# A helical minibinder against a DUF4826 family protein

The target was a DUF4826 family protein from Alphaproteobacteria, or possibly one domain of it.

Target sequence: MEEPDQEVEENQWCLSERQRVIDYLLEEGLVHGRVGEWPGWHVHPYVAIWAIESVARPNWVGWWVISGDLPIDYVPCGVDRTPRGALRDIGTLWRTAAAEWSLGREVGDCTVGSDLRHRPALIPLLAARAEILLGWADDPSIWPDL

Its binding site combined strand residues, including Trp63, Asp73, Tyr74 and Pro76, with loops at Gly29 to Val31, Ser54 to Trp60 and Gly108 to Thr111. A 69-residue minibinder faced this surface with its second and third helices.

Starting binder: MIEELKEKINEIKDPKKRKSALQFLDDVIESGLPPEEQLELMIEQLKGMQDEEVAEKYKEIFEKYLKSQ

Co-folded model of the target and the binder:
Amino acid sequence: MEEPDQEVEENQWCLSERQRVIDYLLEEGLVHGRVGEWPGWHVHPYVAIWAIESVARPNWVGWWVISGDLPIDYVPCGVDRTPRGALRDIGTLWRTAAAEWSLGREVGDCTVGSDLRHRPALIPLLAARAEILLGWADDPSIWPDL
Amino acid sequence: MIEELKEKINEIKDPKKRKSALQFLDDVIESGLPPEEQLELMIEQLKGMQDEEVAEKYKEIFEKYLKSQ
Repeated sequence: MEEPDQEVEENQWCLSERQRVIDYLLEEGLVHGRVGEWPGWHVHPYVAIWAIESVARPNWVGWWVISGDLPIDYVPCGVDRTPRGALRDIGTLWRTAAAEWSLGREVGDCTVGSDLRHRPALIPLLAARAEILLGWADDPSIWPDL
Repeated sequence: MIEELKEKINEIKDPKKRKSALQFLDDVIESGLPPEEQLELMIEQLKGMQDEEVAEKYKEIFEKYLKSQ
């Protein structure tokens, strides 16, 4: 069994990322219910998508958080309530924001690039990450057709 | 009255917080919780977003509606 160390590393990564998500949401001031104990979807060690329950409705995903080798961000849960939908929503938001910032325009609902000192370096990173997320969302081999 | 509550949430300056608060209002309305609990949840959320002024205006409108019932 050559994978026990890799499985341990992946589990430890998920636990660490979960704590980063909890800390991030506290800093953002979001009042939320349970943070999923495991990602709804992830690719270790690059990206994790976390379901964040609403305090208003039991077993109801209110938000998705993305974490990993990218900026942490959250979006309201889309109508399909899936991590695939979250990838699409976040990828679209970031693609739009990077494009608008490249043209010298502001994007009000994307706060990842709010620090203007860091925005120039962020633009190409966010654009590249957006295309990866959208590529995953659009890849039918990733998502079962059951 | 829901439209008046939404008008106050729309006074939130930060577009991300405003969008999240509007979606959360929909969750609260659809919750089936007693009105007093709906108010408490919304006030907690608005205070977490550090928009005390909007939270107080929301509370005033909601409590006026409760008294009219």

Every complex described here was a model, and every binding outcome a prediction rather than a measurement. Each step made two swaps in the binder and was compared with the reference, the best design up to that point.

## Step 1: aspartate 27 to asparagine, methionine 49 to serine

On the binder's second helix, Asp27 hydrogen-bonded to the target's Trp60. Met49, on the third, grazed the target's Gly29. The variant came out far behind in the prediction and had no reliable pose. Asparagine lacks aspartate's charge and may have been a poorer partner for the tryptophan, but shortening the methionine could also have mattered.

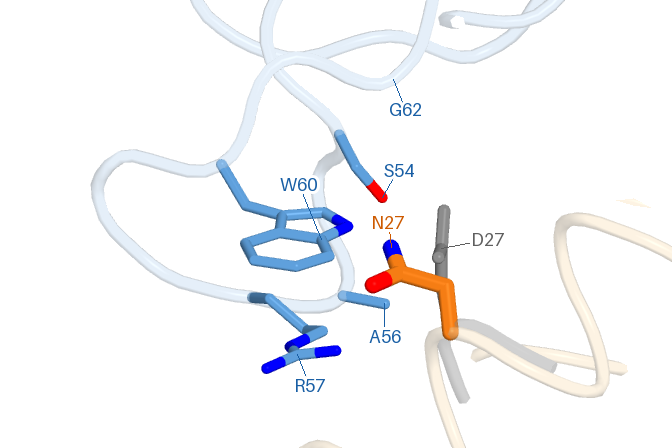
Aspartate 27 to asparagine, overlaid on the earlier pose near target Ser54, Arg57 and Trp60, with the old side chain gray, the new one orange and target residues blue. These views use one predicted model apiece and draw its polar contacts as dashes; the discussion ignores those that don't recur across predictions.

## Step 2: glutamate 30 to lysine, glutamine 45 to asparagine

Glu30, on the second helix, lay against the target's Arg57. From the third, Gln45 packed against the target's Val31 and hydrogen-bonded to its backbone. The pair was predicted to impair binding severely, and no convincing complex emerged. Asparagine, one carbon shorter, may have been unable to reach that backbone.

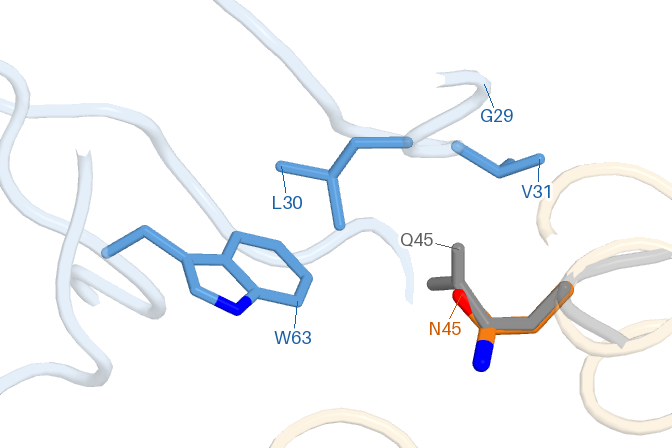
Glutamine 45 to asparagine, overlaid on the earlier pose beside target Gly29, Leu30 and Val31.

## Step 3: lysine 19 to arginine, glutamine 45 to arginine

Lys19, on the second helix, rested on the target's Pro76, while Gln45 held the backbone of target Val31. This design also fell far behind in the prediction, its placement uncertain. Arginine is longer than glutamine and its side chain cannot accept hydrogen bonds, so it may have fitted that loop poorly. The swap at 19 remained another possible cause.

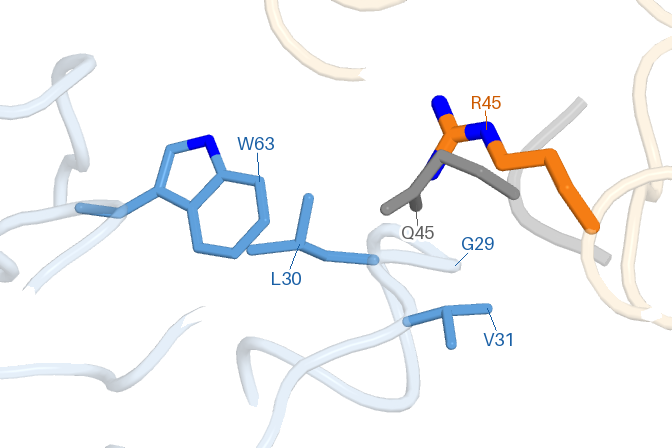
Glutamine 45 to arginine, overlaid on the earlier pose near target Val31 and Trp63.

## Step 4: glutamate 30 to leucine, serine 31 to aspartate

Glu30 leaned on the target's Arg57, and its neighbor Ser31 brushed target Ala56 and Arg57. Predicted binding was greatly impaired, with no dependable pose. A carboxylate may have been awkward beside the alanine's methyl group, or leucine a poor neighbor for the arginine. The starting design remained the reference.

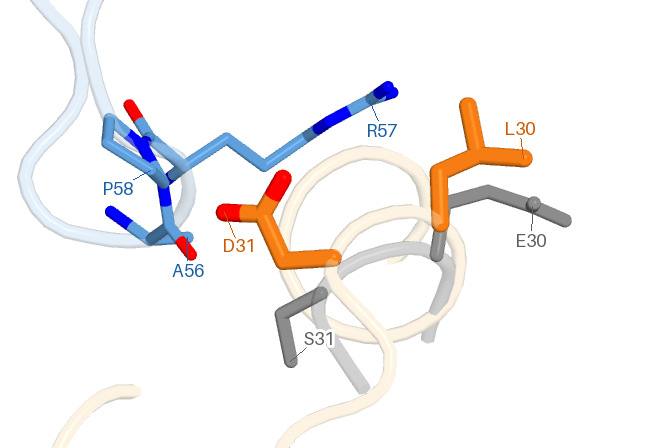
Serine 31 to aspartate and glutamate 30 to leucine, overlaid on the earlier pose by target Ala56, Arg57 and Pro58.

## Step 5: proline 15 to leucine, glycine 48 to serine

Pro15, early in the second helix, sat against the target's Gly108 and Asp109. Gly48, on the third, only skimmed target Glu28 and Gly29. The variant came out ahead in the prediction and became the reference.

Leu15 kept the proline's partners, and Ser48 hydrogen-bonded to the backbone of target Gly29. The binder's Lys19 traded Pro76 for a salt bridge with target Asp109, and its Asp27 settled against target Ser54. A small hydroxyl suits an exposed backbone, making serine a plausible, though unisolated, source of the gain.

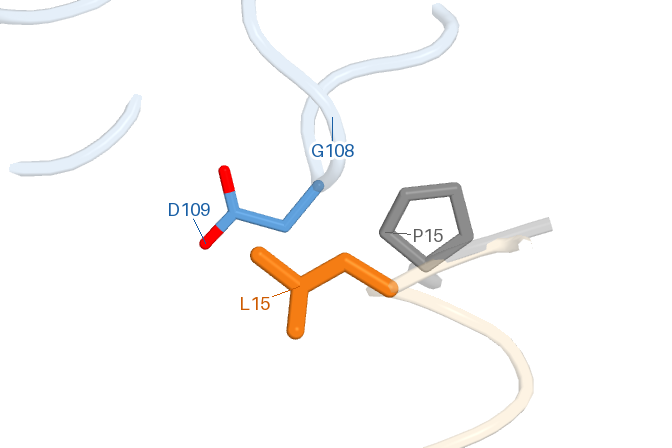
Proline 15 to leucine, next to target Gly108 and Asp109.

## Step 6: lysine 6 to isoleucine, glutamate 44 to lysine

Lys6, on the first helix, had no lasting contact with the target. Glu44, on the third, packed against target Val31. Predicted binding was essentially unchanged, and the reference stood. Ile6 stayed clear of the target, while Lys44 still met the valine. That contact probably depended on the side chain's hydrocarbon stem more than its charge.

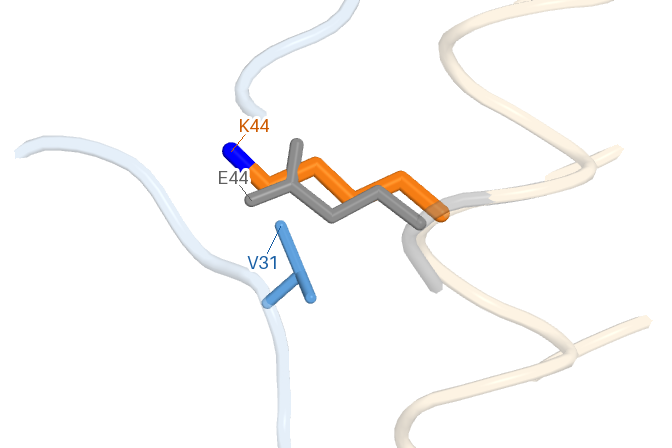
Glutamate 44 to lysine, beside target Val31.

## Step 7: leucine 15 to proline, serine 20 to threonine

Leu15 lay on the target's Gly108 and Asp109. In the starting model, Ser20 on the same helix had hydrogen-bonded to target Trp63. Together the swaps were predicted to improve binding, and both were carried forward.

The restored proline touched Gly108, while Thr20 both hydrogen-bonded to and packed against target Tyr74. Binder residues Lys19, Gln23 and Phe24 gained contacts with target Pro76, Trp63 and Val31 respectively, although Phe24 left Ala56 and Asp27 lost its bond to Trp60. Threonine keeps a hydroxyl and adds a methyl, which may have suited the aromatic surface. Leucine 15 was evidently dispensable.

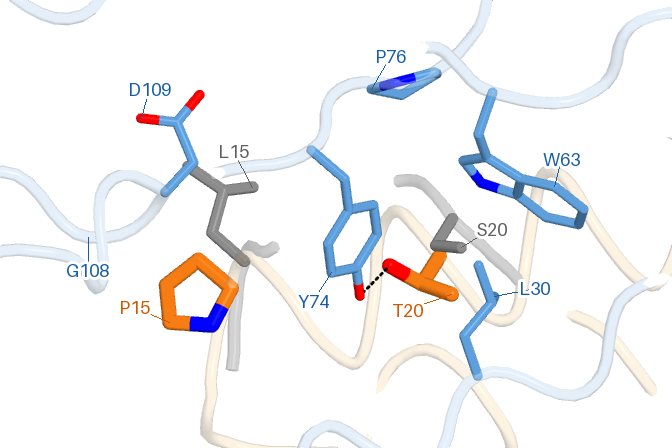
Serine 20 to threonine and leucine 15 to proline, with target Trp63, Tyr74, Gly108 and Asp109.

## Step 8: leucine 33 to isoleucine, leucine 41 to glutamine

Leu33, in a binder loop, just reached the target's Ala56. Leu41, on the third helix, covered target Val55 and Ala56. In the prediction, the variant came out far behind.

Ile33 still grazed the alanine, but Gln41 no longer met Val55. The binder's Lys16, Lys19 and Ser48 also lost contacts with target Tyr74, Pro76 and Gly29. A polar amide was probably a poor cover for this hydrophobic patch.

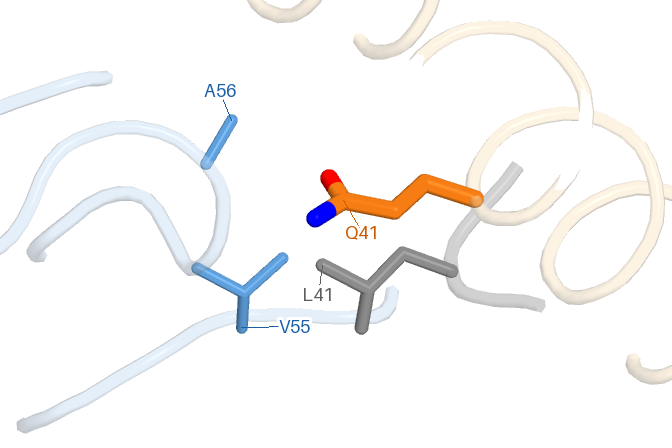
Leucine 41 to glutamine, facing target Val55 and Ala56.

## Step 9: glutamine 23 to leucine, phenylalanine 24 to tryptophan

Both residues lay mid-way along the second helix and touched the target's Trp63, with Phe24 also contacting target Val31 and Val55. The swaps were predicted to impair binding heavily, and no pose could be trusted. The larger ring may have crowded the center of the interface, though losing the glutamine could have contributed.

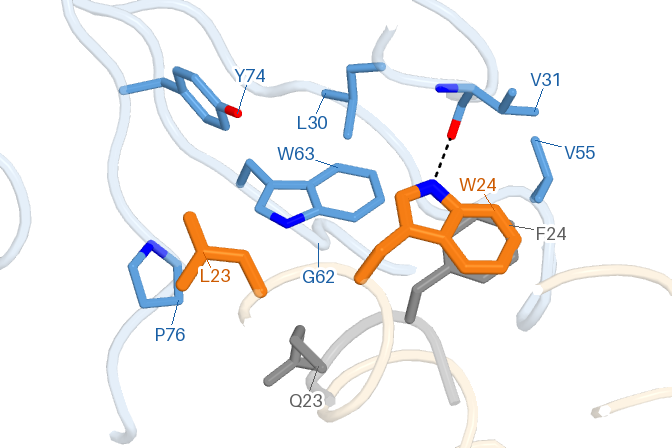
Phenylalanine 24 to tryptophan and glutamine 23 to leucine, near target Val31, Val55 and Trp63.

## Step 10: serine 31 to methionine, leucine 41 to valine

Ser31 now packed against the target's Ala56, and Leu41 spanned target Val55 and Ala56. The result trailed the reference by a wide margin in the prediction and lacked a credible pose. Methionine may have needed too much room beside the loop, and valine may have been too short to cover it.

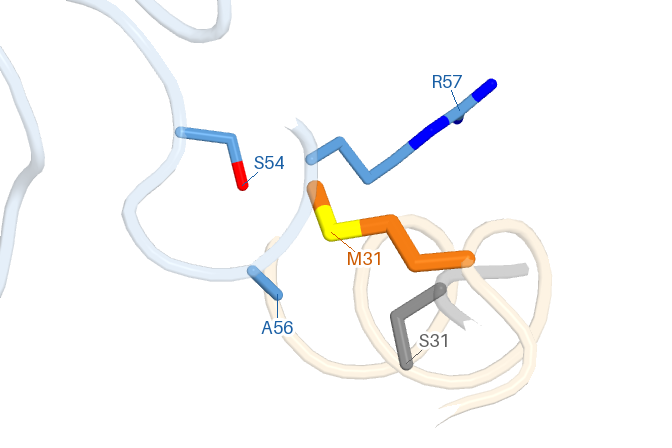
Serine 31 to methionine, overlaid on the earlier pose by target Ser54, Ala56 and Arg57.

## Step 11: lysine 19 to valine, phenylalanine 24 to tyrosine

Lys19 lay on the target's Pro76 and formed a salt bridge with its Asp109. Phe24 sat among target Val31, Val55 and Trp63. This combination was predicted to impair binding sharply.

Val19 scarcely reached the proline and could form no salt bridge. The binder's new tyrosine kept Trp63 but lost both valines. Either the missing charge or the enlarged, more polar ring could have been responsible.

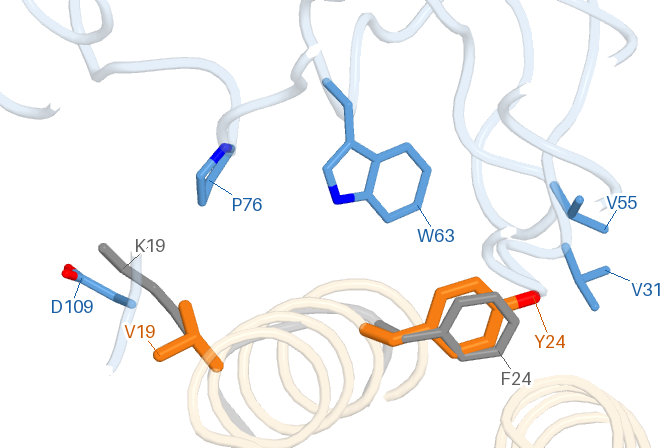
Phenylalanine 24 to tyrosine and lysine 19 to valine, with target Val31, Val55, Trp63, Pro76 and Asp109.

## Step 12: phenylalanine 24 to threonine, glutamate 30 to arginine

Phe24 again began against the target's Val31, Val55 and Trp63, and Glu30 against target Arg57. The variant came out ahead in the prediction and took over as the reference.

Thr24 only brushed Trp63, Arg30 placed a positive charge near the positive Arg57, and the binder's Pro15 regained target Asp109. These contacts did not readily explain the gain. Possibly a smaller residue at 24 let the helix seat more comfortably, which would fit the earlier setbacks with larger rings.

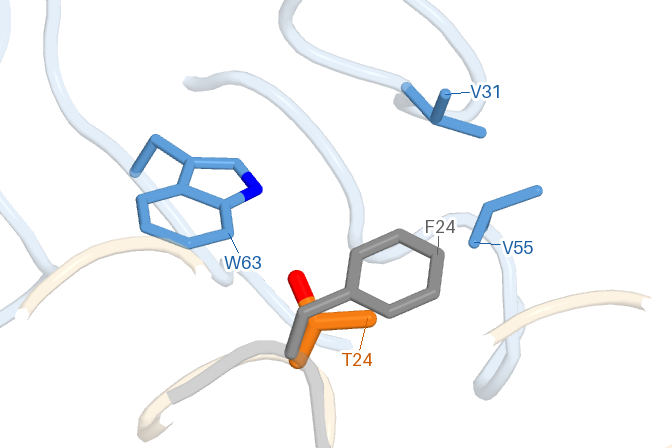
Phenylalanine 24 to threonine, near target Val31, Val55 and Trp63.

## Step 13: arginine 30 to glutamate, methionine 49 to leucine

Arg30 stood near the like-charged Arg57 of the target, and Met49 grazed target Gly29. The prediction left the two designs about level, so the reference was kept. Glu30 packed against the arginine again, and Leu49 lightly touched target Glu28 and Gly29. Charge at 30 seemed to matter little, which pointed toward Thr24 as the source of the previous gain without proving it.

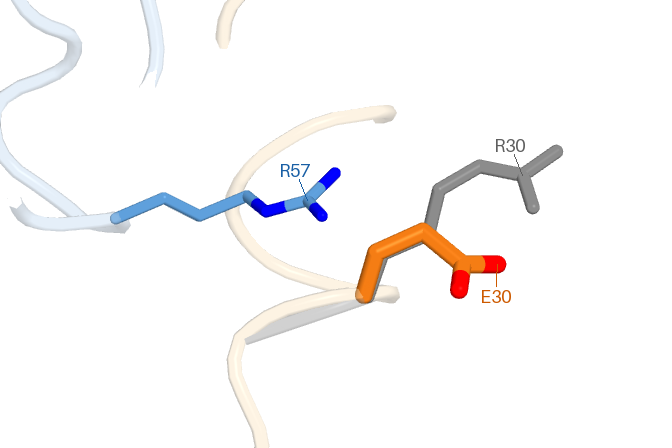
Arginine 30 to glutamate, beside target Arg57.

## Step 14: leucine 41 to methionine, glutamate 44 to aspartate

On the third helix, Leu41 covered the target's Val55 and Ala56, and Glu44 met target Val31. The design came out far behind in the prediction.

Met41 retained only Ala56, and Asp44 had no steady partner. The binder shifted: its Pro15 left target Gly108 and Asp109, its Lys16 exchanged target Asp73 for Glu28, and its Lys19 took up Asp73 and the Tyr74 backbone. Leucine's branched shape and a longer stem at 44 may both have helped hold the original pose.

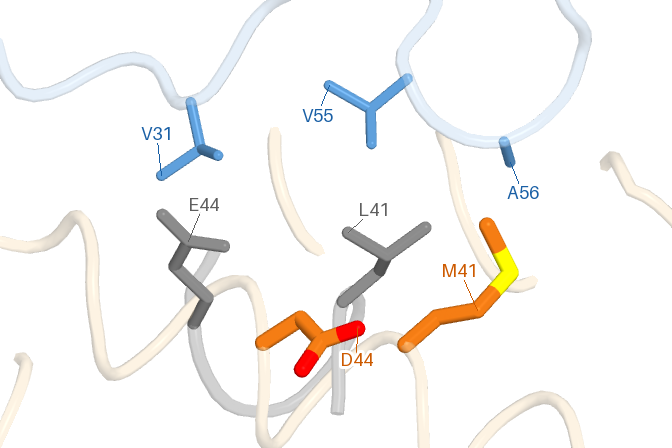
Leucine 41 to methionine and glutamate 44 to aspartate, with target Val31, Val55 and Ala56.

## Step 15: lysine 16 to phenylalanine, lysine 19 to serine

Lys16, on the second helix, formed a salt bridge with the target's Asp73, hydrogen-bonded to its Thr111 and packed against that residue, Tyr74 and Asp109. Lys19 paired with target Asp109. Replacing both was predicted to impair binding drastically and left no well-defined pose. The likely reason was that this acidic patch had lost its positive partners.

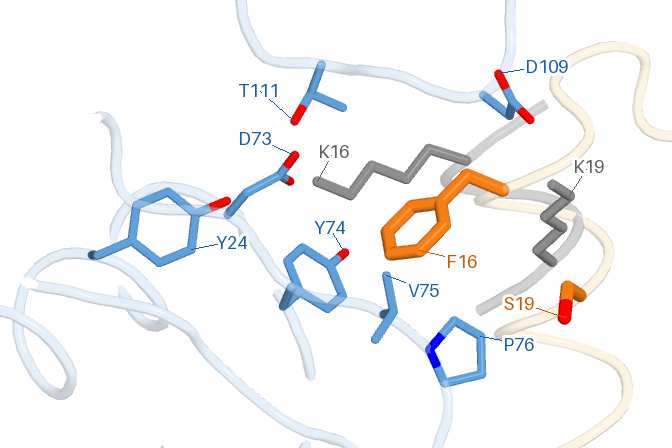
Lysine 16 to phenylalanine and lysine 19 to serine, near target Asp73, Tyr74, Asp109 and Thr111.

## Step 16: glutamine 23 to histidine, methionine 49 to glutamine

Gln23 rested against the target's Trp63, and Met49 skimmed target Gly29. The variant came out behind in the prediction and was not kept.

His23 hydrogen-bonded to Trp63 and packed against it and target Tyr74, Val75 and Pro76, while Gln49 brushed target Gly29 to Val31. The pose moved, however. The binder's Pro15 left target Gly108 and Asp109, and its Lys16 abandoned target Asp73 for Glu27 and Glu28. Richer contact at one position apparently did not repay those losses.

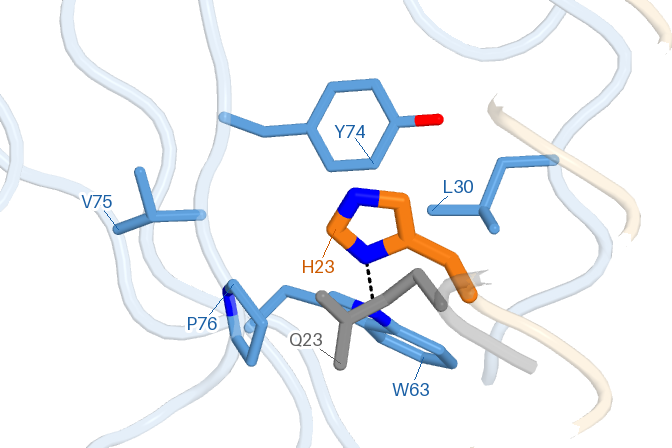
Glutamine 23 to histidine, with the old binder overlaid on the new pose near target Trp63, Tyr74, Val75 and Pro76.

## The final design

The best design was the one from step 12. It carried serine 20 to threonine, phenylalanine 24 to threonine, glutamate 30 to arginine and glycine 48 to serine. It came out far ahead of the start in the prediction, with a confidently modeled interface.

Final binder: MIEELKEKINEIKDPKKRKTALQTLDDVIRSGLPPEEQLELMIEQLKSMQDEEVAEKYKEIFEKYLKSQ

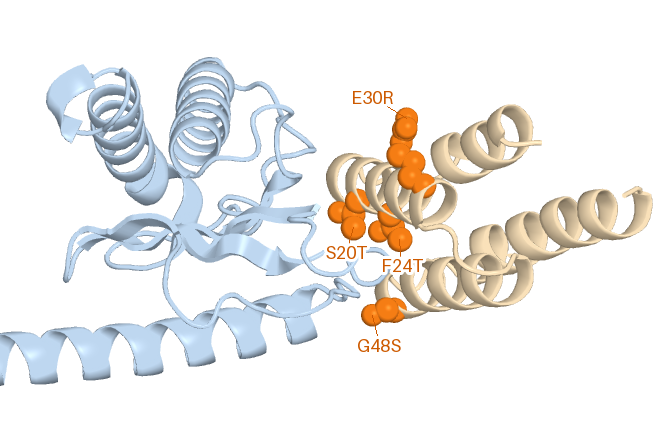
The whole final complex, with the target pale blue, the binder pale orange and the side chains that differ from the start as orange spheres.

## What the target wanted from a binder

Because swaps came in pairs, each positional preference was an inference. On the binder's second helix, the predictions favored lysines at 16 and 19 facing target Asp73 and Asp109, with Pro15 beside them. They also favored threonine at 20 against target Tyr74, glutamine at 23 on Trp63, a small residue at 24, aspartate at 27 by Ser54, and serine at 31 next to Ala56.

On the third helix, they favored leucine at 41 over target Val55 and Ala56, and a long side chain at 44 against Val31. Gln45 and Ser48 supplied hydrogen bonds to the target backbone at Gly29 and Val31. Either charge appeared acceptable at binder positions 30 and 44.

The predictions argued against removing the lysines at 16 and 19, enlarging the ring at 24, adding bulk or charge at 31, and replacing Leu41 or Gln45, even with close chemical relatives.